# Mutating an antibody against ThiS

The surface our starting antibody covered was a largely nonpolar patch of strands and loops, edged with charges and ending in a glycine-rich tail. It belonged to the thiamine biosynthesis protein ThiS, from Bacillales. Nothing here was measured: both structures and outcomes came from prediction.

The target: MNLIINGKTVTFGDEIETVEHLLQAQNLHERVVIVELNKNILQKEEHSDACLKDGDILEVVSFVGGG

The starting antibody Fv: VH: QVQLVQSGAEVKKPGSSVKVSCKASGGTIYNYLVSWVRQAPGQGLEWMGWIIQIKGITNYAQKFQGRVIITADESSNTAYMELNSLKSEDTAVYYCAKEDYYDADDDYDDDEEPKIIWGQGTMVTVSS VL: DIVLTQTPLSLPVSLGDQASISCRSSQSFVDGNGDNLLHWYLQKPGQSPKLLIYKASKRASGVPDRFSGSGSGTDFTLKISRVEAEDLGVYFCSQVYDPARSTFGAGTKLELK

This is the structural model for those sequences.
Amino acid sequence: MNLIINGKTVTFGDEIETVEHLLQAQNLHERVVIVELNKNILQKEEHSDACLKDGDILEVVSFVGGG
Amino acid sequence: QVQLVQSGAEVKKPGSSVKVSCKASGGTIYNYLVSWVRQAPGQGLEWMGWIIQIKGITNYAQKFQGRVIITADESSNTAYMELNSLKSEDTAVYYCAKEDYYDADDDYDDDEEPKIIWGQGTMVTVSS
Amino acid sequence: DIVLTQTPLSLPVSLGDQASISCRSSQSFVDGNGDNLLHWYLQKPGQSPKLLIYKASKRASGVPDRFSGSGSGTDFTLKISRVEAEDLGVYFCSQVYDPARSTFGAGTKLELK
Repeated sequence: MNLIINGKTVTFGDEIETVEHLLQAQNLHERVVIVELNKNILQKEEHSDACLKDGDILEVVSFVGGG
Repeated sequence: QVQLVQSGAEVKKPGSSVKVSCKASGGTIYNYLVSWVRQAPGQGLEWMGWIIQIKGITNYAQKFQGRVIITADESSNTAYMELNSLKSEDTAVYYCAKEDYYDADDDYDDDEEPKIIWGQGTMVTVSS
Repeated sequence: DIVLTQTPLSLPVSLGDQASISCRSSQSFVDGNGDNLLHWYLQKPGQSPKLLIYKASKRASGVPDRFSGSGSGTDFTLKISRVEAEDLGVYFCSQVYDPARSTFGAGTKLELK
């Protein structure tokens, strides 16, 4: 599966099915992050149910300050 | 150094709209997080939302969803917050603030001190 | 949403006093490193907020060492060892939580007796 993450193509195997799986594989699951999947901002509780498909476009960002 | 300069104070009638500007000088806003926070007289701060213009991402507080529009214009180096259907409880000082964000897959220092630059604030008074 | 409760809401002091301000969070939130994204700001009259303490206990650049932050979980404290005139104003705690939202305490006004 090929995903576009922050403007870069990244390849994953079949074990990555959801946004939560992606965040865990990238060691991001406990960080304060914003995930936008195909122009939709996801709430944290949506990550486990948000399914990924080939060619999906994600923006995943973090920050330290006030937001 | 970067400074944020906001538009002047406004007096508005209930039911109207206001659009506050936040212009950066000494740097850009296009590739930064720009947030909007308000403070009613004698009260605490209330987060309204933010924009990351280069990524096309906006995030709004639930309370303001449907009434607030946060935008930015790269060519004028200016961010905007528009609040519609004004009510008297919208009387407040409105602040913009700029800070760094990081792509989550980039290597960065999580212990880094937040570098937040605030605008001077814009008083919006809503009265009949 | 996380609610931050500050106590006291008003703290009258004399110059040179020690001051202590409490912030209690309705629930704990930590980043992947286990750090609380709980910050302290000072707002002087007619000015925008200025960061004093970040991640509960770290002093921001240029903040005097008479300011210290402590706490974890849901209970946080800001202390000023010897209040100076420049320290007067309103102190806010804030917490960043998912998805990158902020909440603020109601503020504690540090004022002269």

Numbering runs sequentially along each chain, and residues without a heavy-chain or light-chain label are the target's. Each candidate was compared with the parent sequence, the best design up to that point.

## Heavy-chain tyrosine 101 to phenylalanine, light-chain tyrosine 97 to arginine

This first candidate came out level in the prediction and was not kept. Phenylalanine lay against Val61 as tyrosine had, suggesting that the hydroxyl was dispensable. The light-chain position merely went from grazing Val32 to grazing Glu45.

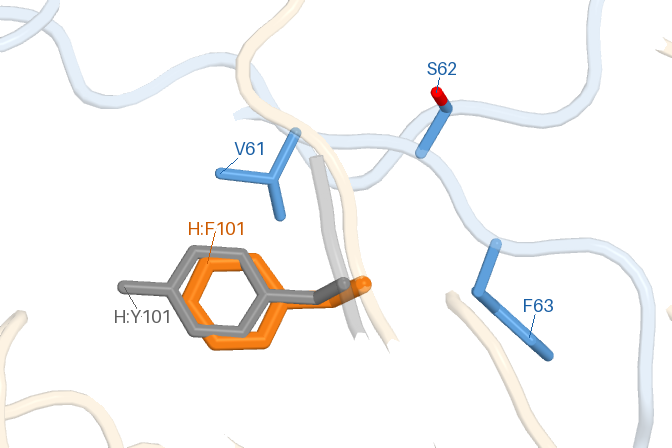
Heavy-chain tyrosine 101 to phenylalanine near Val61, Ser62 and Phe63, with the old side chain gray, the new orange and the target blue. These views use one predicted model apiece and draw its polar contacts as dashes; the description keeps to bonds found in a majority of the models.

## Light-chain asparagine 33 to aspartate

Predicted affinity hardly moved, so the parent sequence stayed. Asparagine had no stable partner, and aspartate brought a negative charge near Glu30. Any repulsion apparently cost little.

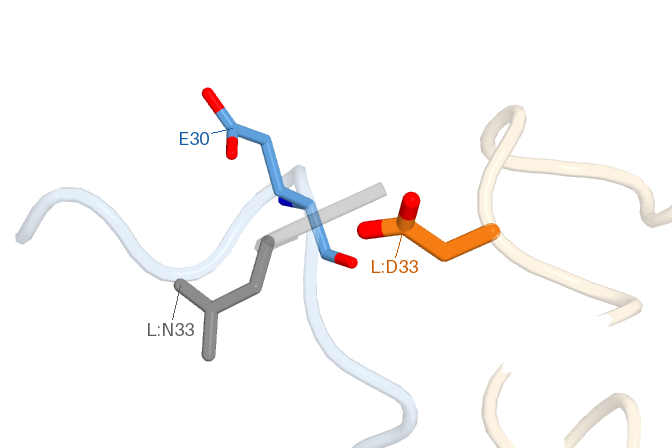
Light-chain asparagine 33 to aspartate near Glu30, with the old binder overlaid on the new pose.

## Heavy-chain threonine 58 to isoleucine

The calculation was indifferent to this mutation, and it was dropped. Both side chains only brushed Ile41, probably leaving the extra hydrocarbon nothing to bury.

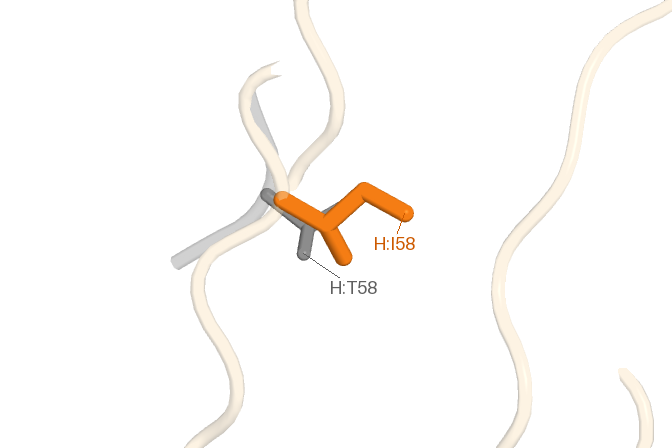
Heavy-chain threonine 58 to isoleucine, with no target residue near enough to draw.

## Heavy-chain aspartate 100 to asparagine and glutamate 112 to arginine

The modelled interaction was essentially unchanged, and neither mutation was retained. Before and after, these positions just skimmed Phe63 and Val64 respectively, which may explain why their charges mattered so little.

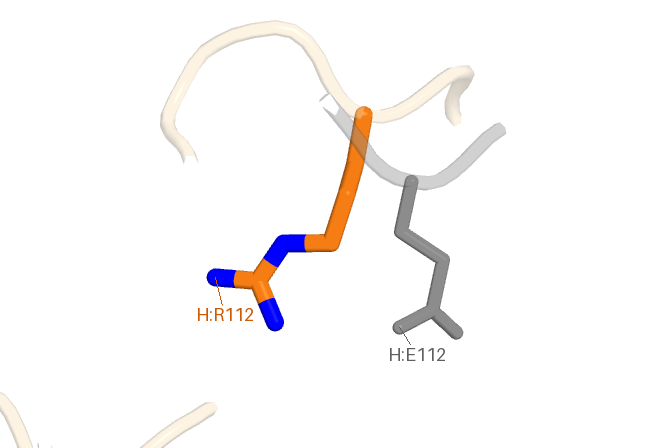
Heavy-chain glutamate 112 to arginine, with no target residue within drawing range.

## Heavy-chain tyrosine 101 to phenylalanine, light-chain alanine 100 to tyrosine

This candidate was a better predicted binder and became the parent sequence. Alanine had touched Ile34 and Phe63. The much larger tyrosine reached across Ile34 and the stretch from Ile41 to Lys44, hydrogen bonding to the backbone of Val35 and Leu42. Phenylalanine simply kept the Val61 contact. Fuller coverage by the light chain was a plausible explanation, though neither mutation was tested alone.

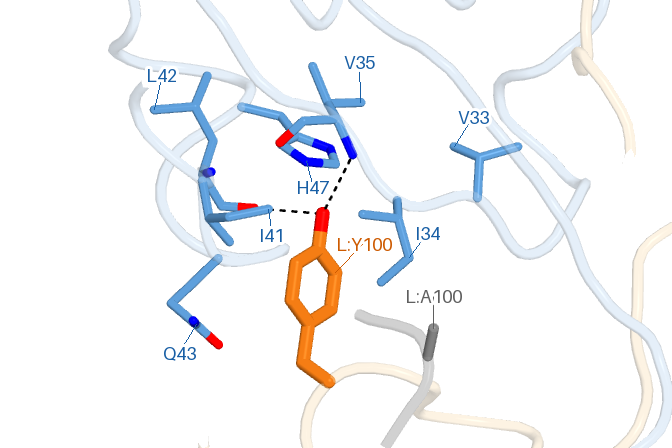
Light-chain alanine 100 to tyrosine near Ile34, Val35, Ile41, Leu42 and Gln43, with the old binder overlaid on the new pose.

## Heavy-chain isoleucine 57 to methionine

Predicted affinity increased, and methionine joined the parent sequence. Isoleucine had rested on Glu36, whereas methionine also reached Glu59 and Val61. Nearby, the backbone of heavy-chain Lys55 gained a hydrogen bond to Lys39. A longer, unbranched side chain seemed better able to lie across these strands.

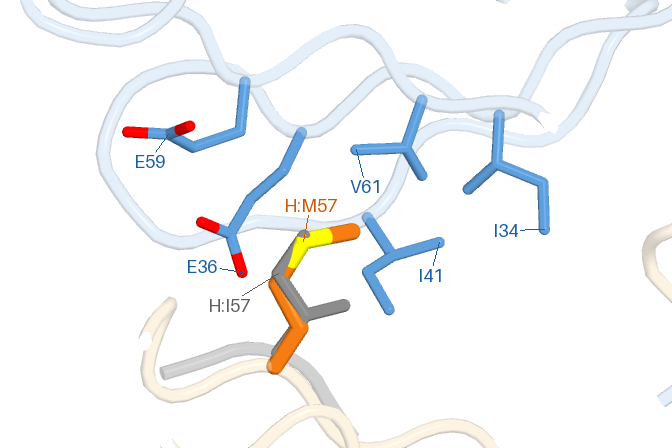
Heavy-chain isoleucine 57 to methionine among Ile34, Glu36, Ile41, Glu59 and Val61.

## Light-chain glycine 32 to asparagine and tyrosine 97 to proline

The pair came out behind in the prediction and was discarded. Glycine had made a backbone-to-backbone hydrogen bond with Glu30; asparagine lost it and leaned on Arg31 instead. Proline gave up most of tyrosine's contact with Val32. Either could have been responsible, since replacing glycine and introducing proline both restrict the shapes a loop can take.

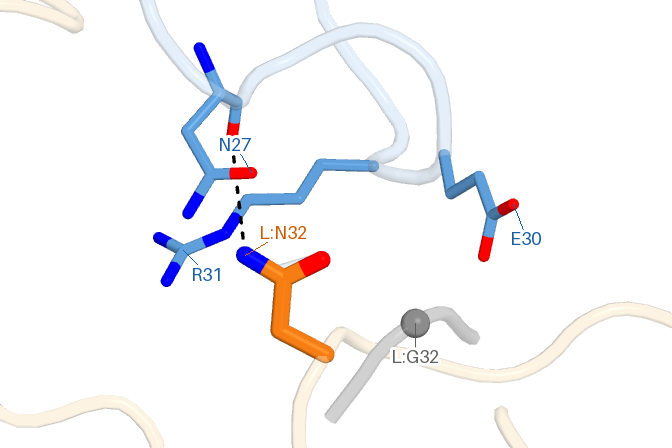
Light-chain glycine 32 to asparagine beside Asn27, Glu30 and Arg31.

## Heavy-chain isoleucine 52 to leucine, light-chain proline 99 to serine

The calculation strongly disfavored this candidate, so the parent sequence stood. Proline had nestled against Val32, Ile34 and Phe63, and serine traded all that for a hydrogen bond to the Leu42 backbone. The heavy-chain mutation lost only a marginal touch on Val61. Uncovering the hydrophobic cluster looked the likelier cause, though the pairing left this open.

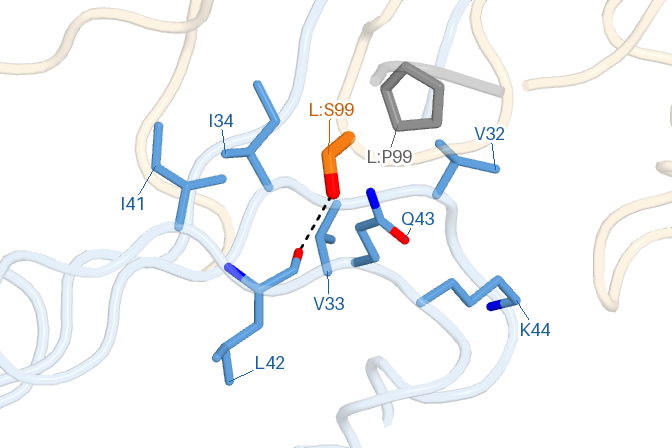
Light-chain proline 99 to serine near Val32, Ile34, Leu42 and Gln43.

## Heavy-chain methionine 57 to arginine and isoleucine 116 to tyrosine

This was a far poorer predicted binder, and it was set aside. Methionine had covered Glu36, Glu59 and Val61, while isoleucine had met Gly65. Arginine might seem a natural partner for the glutamates, but the candidate yielded no reliable pose, so contacts could not explain the result.

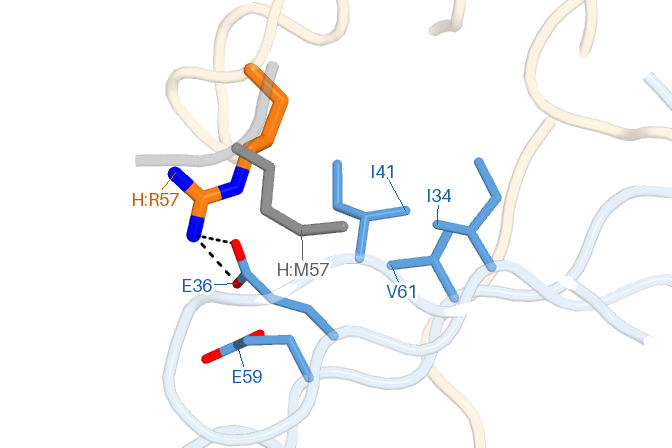
Heavy-chain methionine 57 to arginine, with Ile34, Glu36, Ile41, Glu59 and Val61.

## Heavy-chain phenylalanine 101 to leucine

The modelled interaction got weaker, and phenylalanine stayed. Leucine contacted Phe63 in place of Val61, while heavy-chain Trp50 lost Phe63 and light-chain His39 lost its hydrogen bond to the Val64 backbone. Being hydrophobic was apparently not enough here.

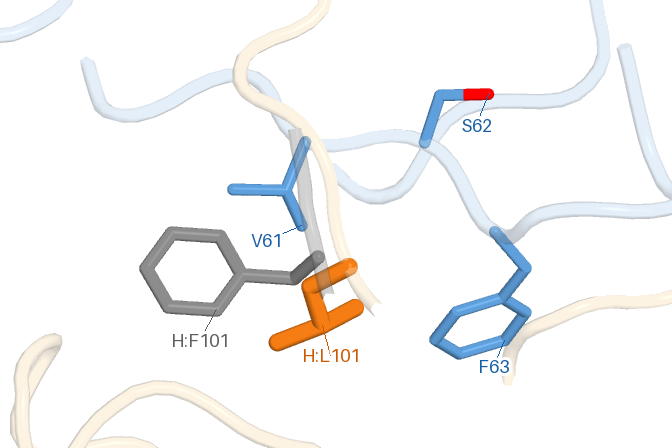
Heavy-chain phenylalanine 101 to leucine beside Val61, Ser62 and Phe63.

## Light-chain proline 99 to aspartate

Predicted affinity decreased sharply, and proline was retained. Aspartate abandoned Val32, Ile34 and Phe63 for Gln43 and a hydrogen bond to the Lys44 backbone, bringing its charge close to Glu45. Like serine, it suggested that a hydrogen bond was poor compensation for nonpolar packing, here with possible repulsion added.

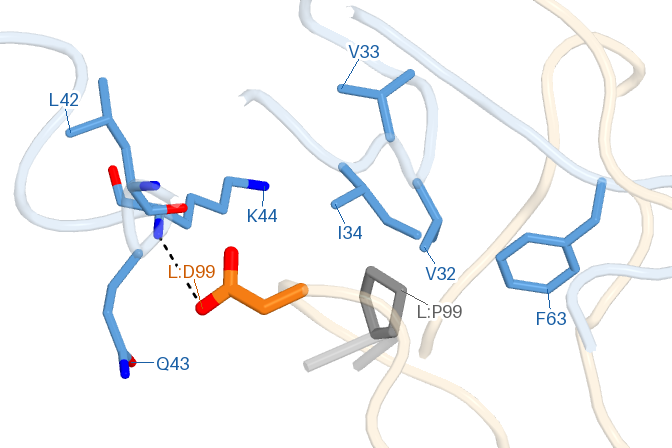
Light-chain proline 99 to aspartate near Val32, Ile34, Gln43, Lys44 and Phe63.

## Heavy-chain aspartate 105 to histidine, light-chain valine 96 to threonine

The prediction showed little difference, and the parent sequence remained. Histidine gave up aspartate's hydrogen bond to Asn6 and only grazed Leu28. Valine had lain against Gly65 and Gly66; threonine shifted to Val64 and Gly65, hydrogen bonding to the Val64 backbone. Gains and losses may have cancelled.

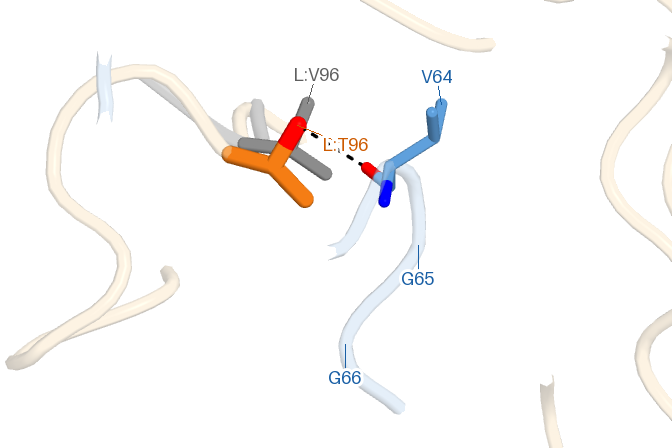
Light-chain valine 96 to threonine along Val64, Gly65 and Gly66.

## Heavy-chain phenylalanine 101 to threonine

This mutation was disfavored by the calculation and left behind. Threonine kept Val61 and added Phe63, yet heavy-chain Trp50 again lost Phe63, and heavy-chain Lys55 its bond to Lys39. As with leucine, removing the ring seemed to unsettle other parts of the interface.

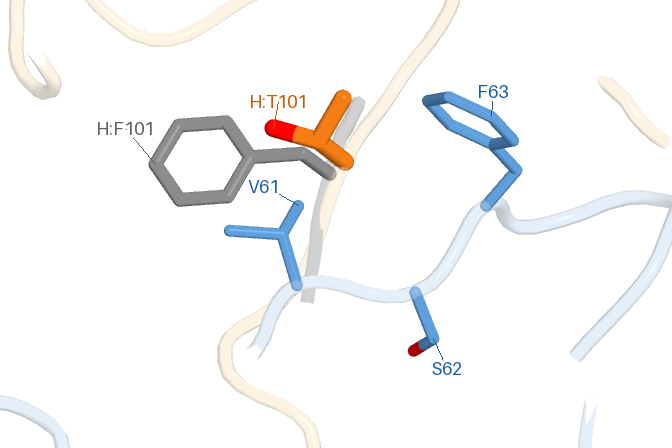
Heavy-chain phenylalanine 101 to threonine beside Val61, Ser62 and Phe63.

## Heavy-chain phenylalanine 101 to proline and aspartate 105 to asparagine

This candidate came out far behind in the prediction and went no further. Proline lost Val61 and scarcely reached Ser62 and Phe63, while asparagine preserved the hydrogen bond to Asn6. Losing the ring and constraining the backbone could account for this, although the second mutation may have contributed.

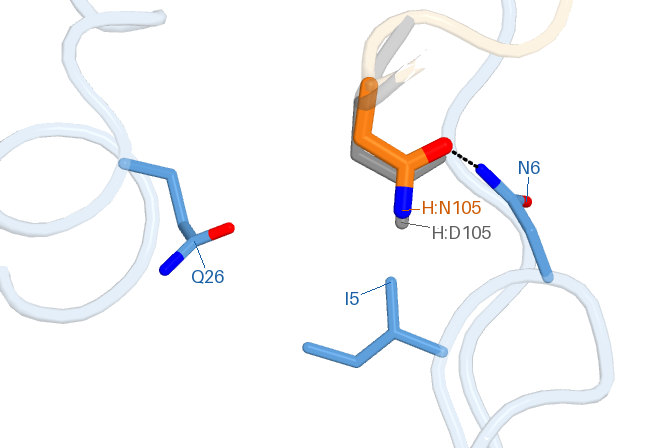
Heavy-chain aspartate 105 to asparagine near Ile5, Asn6 and Gln26.

## Heavy-chain phenylalanine 101 to threonine, light-chain histidine 39 to tyrosine

The result was a poorer predicted binder, leaving the parent sequence in place. Threonine again met Val61 and Phe63. Tyrosine hydrogen bonded to the backbone of Gly66, where histidine had used Val64, and the pose shifted. Threonine had been unfavorable alone, and tyrosine did not rescue it.

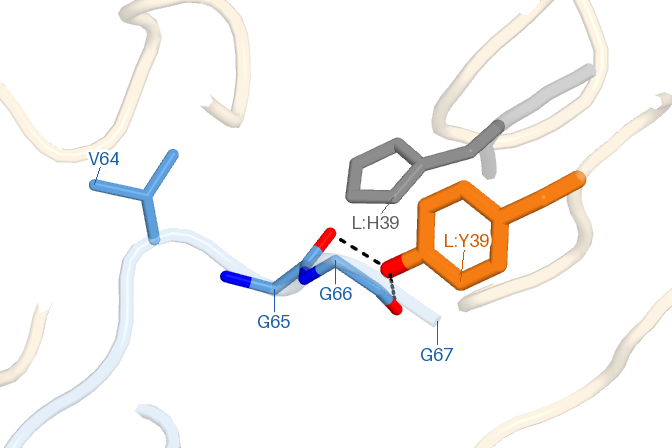
Light-chain histidine 39 to tyrosine along Val64, Gly65, Gly66 and Gly67.

## Light-chain proline 99 to leucine and tyrosine 100 to leucine

The modelled interaction got stronger, and both mutations were kept. Light-chain Leu99 preserved proline's contacts with Val32, Ile34 and Phe63 and added Gly66. Light-chain Leu100 held on to Ile34, Ile41 and Gln43 but lost tyrosine's hydrogen bonds to Val35, Leu42 and His47. Nonpolar fit appeared to outweigh those bonds, though the credit could not be divided.

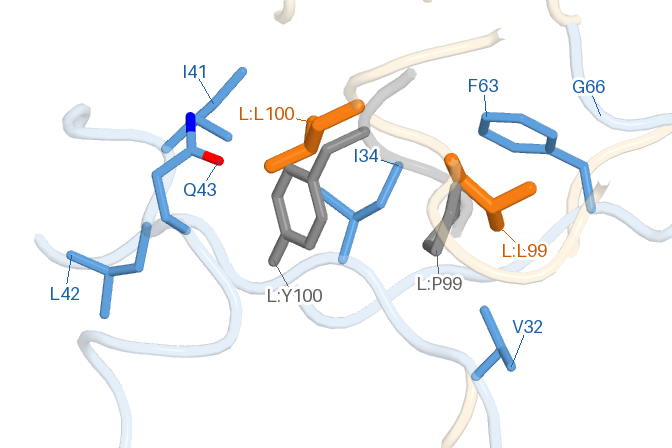
Light-chain proline 99 to leucine and tyrosine 100 to leucine against Val32, Ile34, Ile41, Gln43, Phe63 and Gly66.

## What the predictions favored on ThiS

That candidate was the best overall, a far better predicted binder than the start, with a confidently modelled interface. It carried heavy-chain Met57 and Phe101 and light-chain Leu99 and Leu100.

The final sequence: VH: QVQLVQSGAEVKKPGSSVKVSCKASGGTIYNYLVSWVRQAPGQGLEWMGWIIQIKGMTNYAQKFQGRVIITADESSNTAYMELNSLKSEDTAVYYCAKEDFYDADDDYDDDEEPKIIWGQGTMVTVSS VL: DIVLTQTPLSLPVSLGDQASISCRSSQSFVDGNGDNLLHWYLQKPGQSPKLLIYKASKRASGVPDRFSGSGSGTDFTLKISRVEAEDLGVYFCSQVYDLLRSTFGAGTKLELK

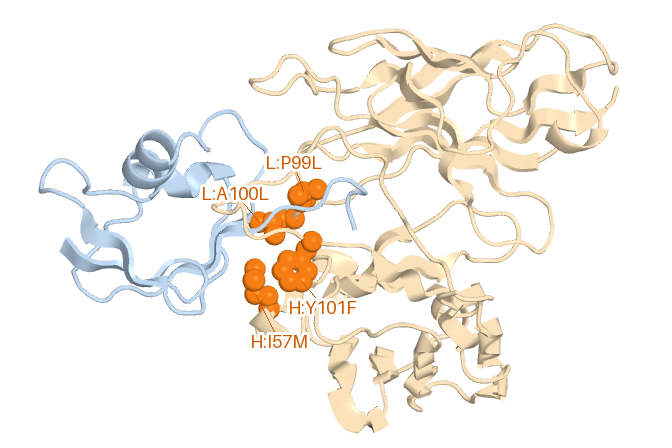
The final complex, target pale blue and binder pale orange, with side chains that differ from the start as orange spheres.

The predictions favored nonpolar cover for Val32, Ile34, Ile41, Val61 and Phe63. That meant hydrophobic side chains at light-chain positions 99 and 100, flexible methionine at heavy-chain position 57, and an aromatic ring at heavy-chain position 101.

Polar contacts framed this core, though their individual worth was not isolated. Heavy-chain Glu99 and light-chain His39 and Ser102 hydrogen bonded to the tail's backbone, while heavy-chain Lys55 and Asp110 formed salt bridges with Glu59 and Arg31.

Mutations that hardly reached the target offered little. What the predictions argued against was a small polar or acidic side chain at light-chain position 99, or the loss of the ring at heavy-chain position 101.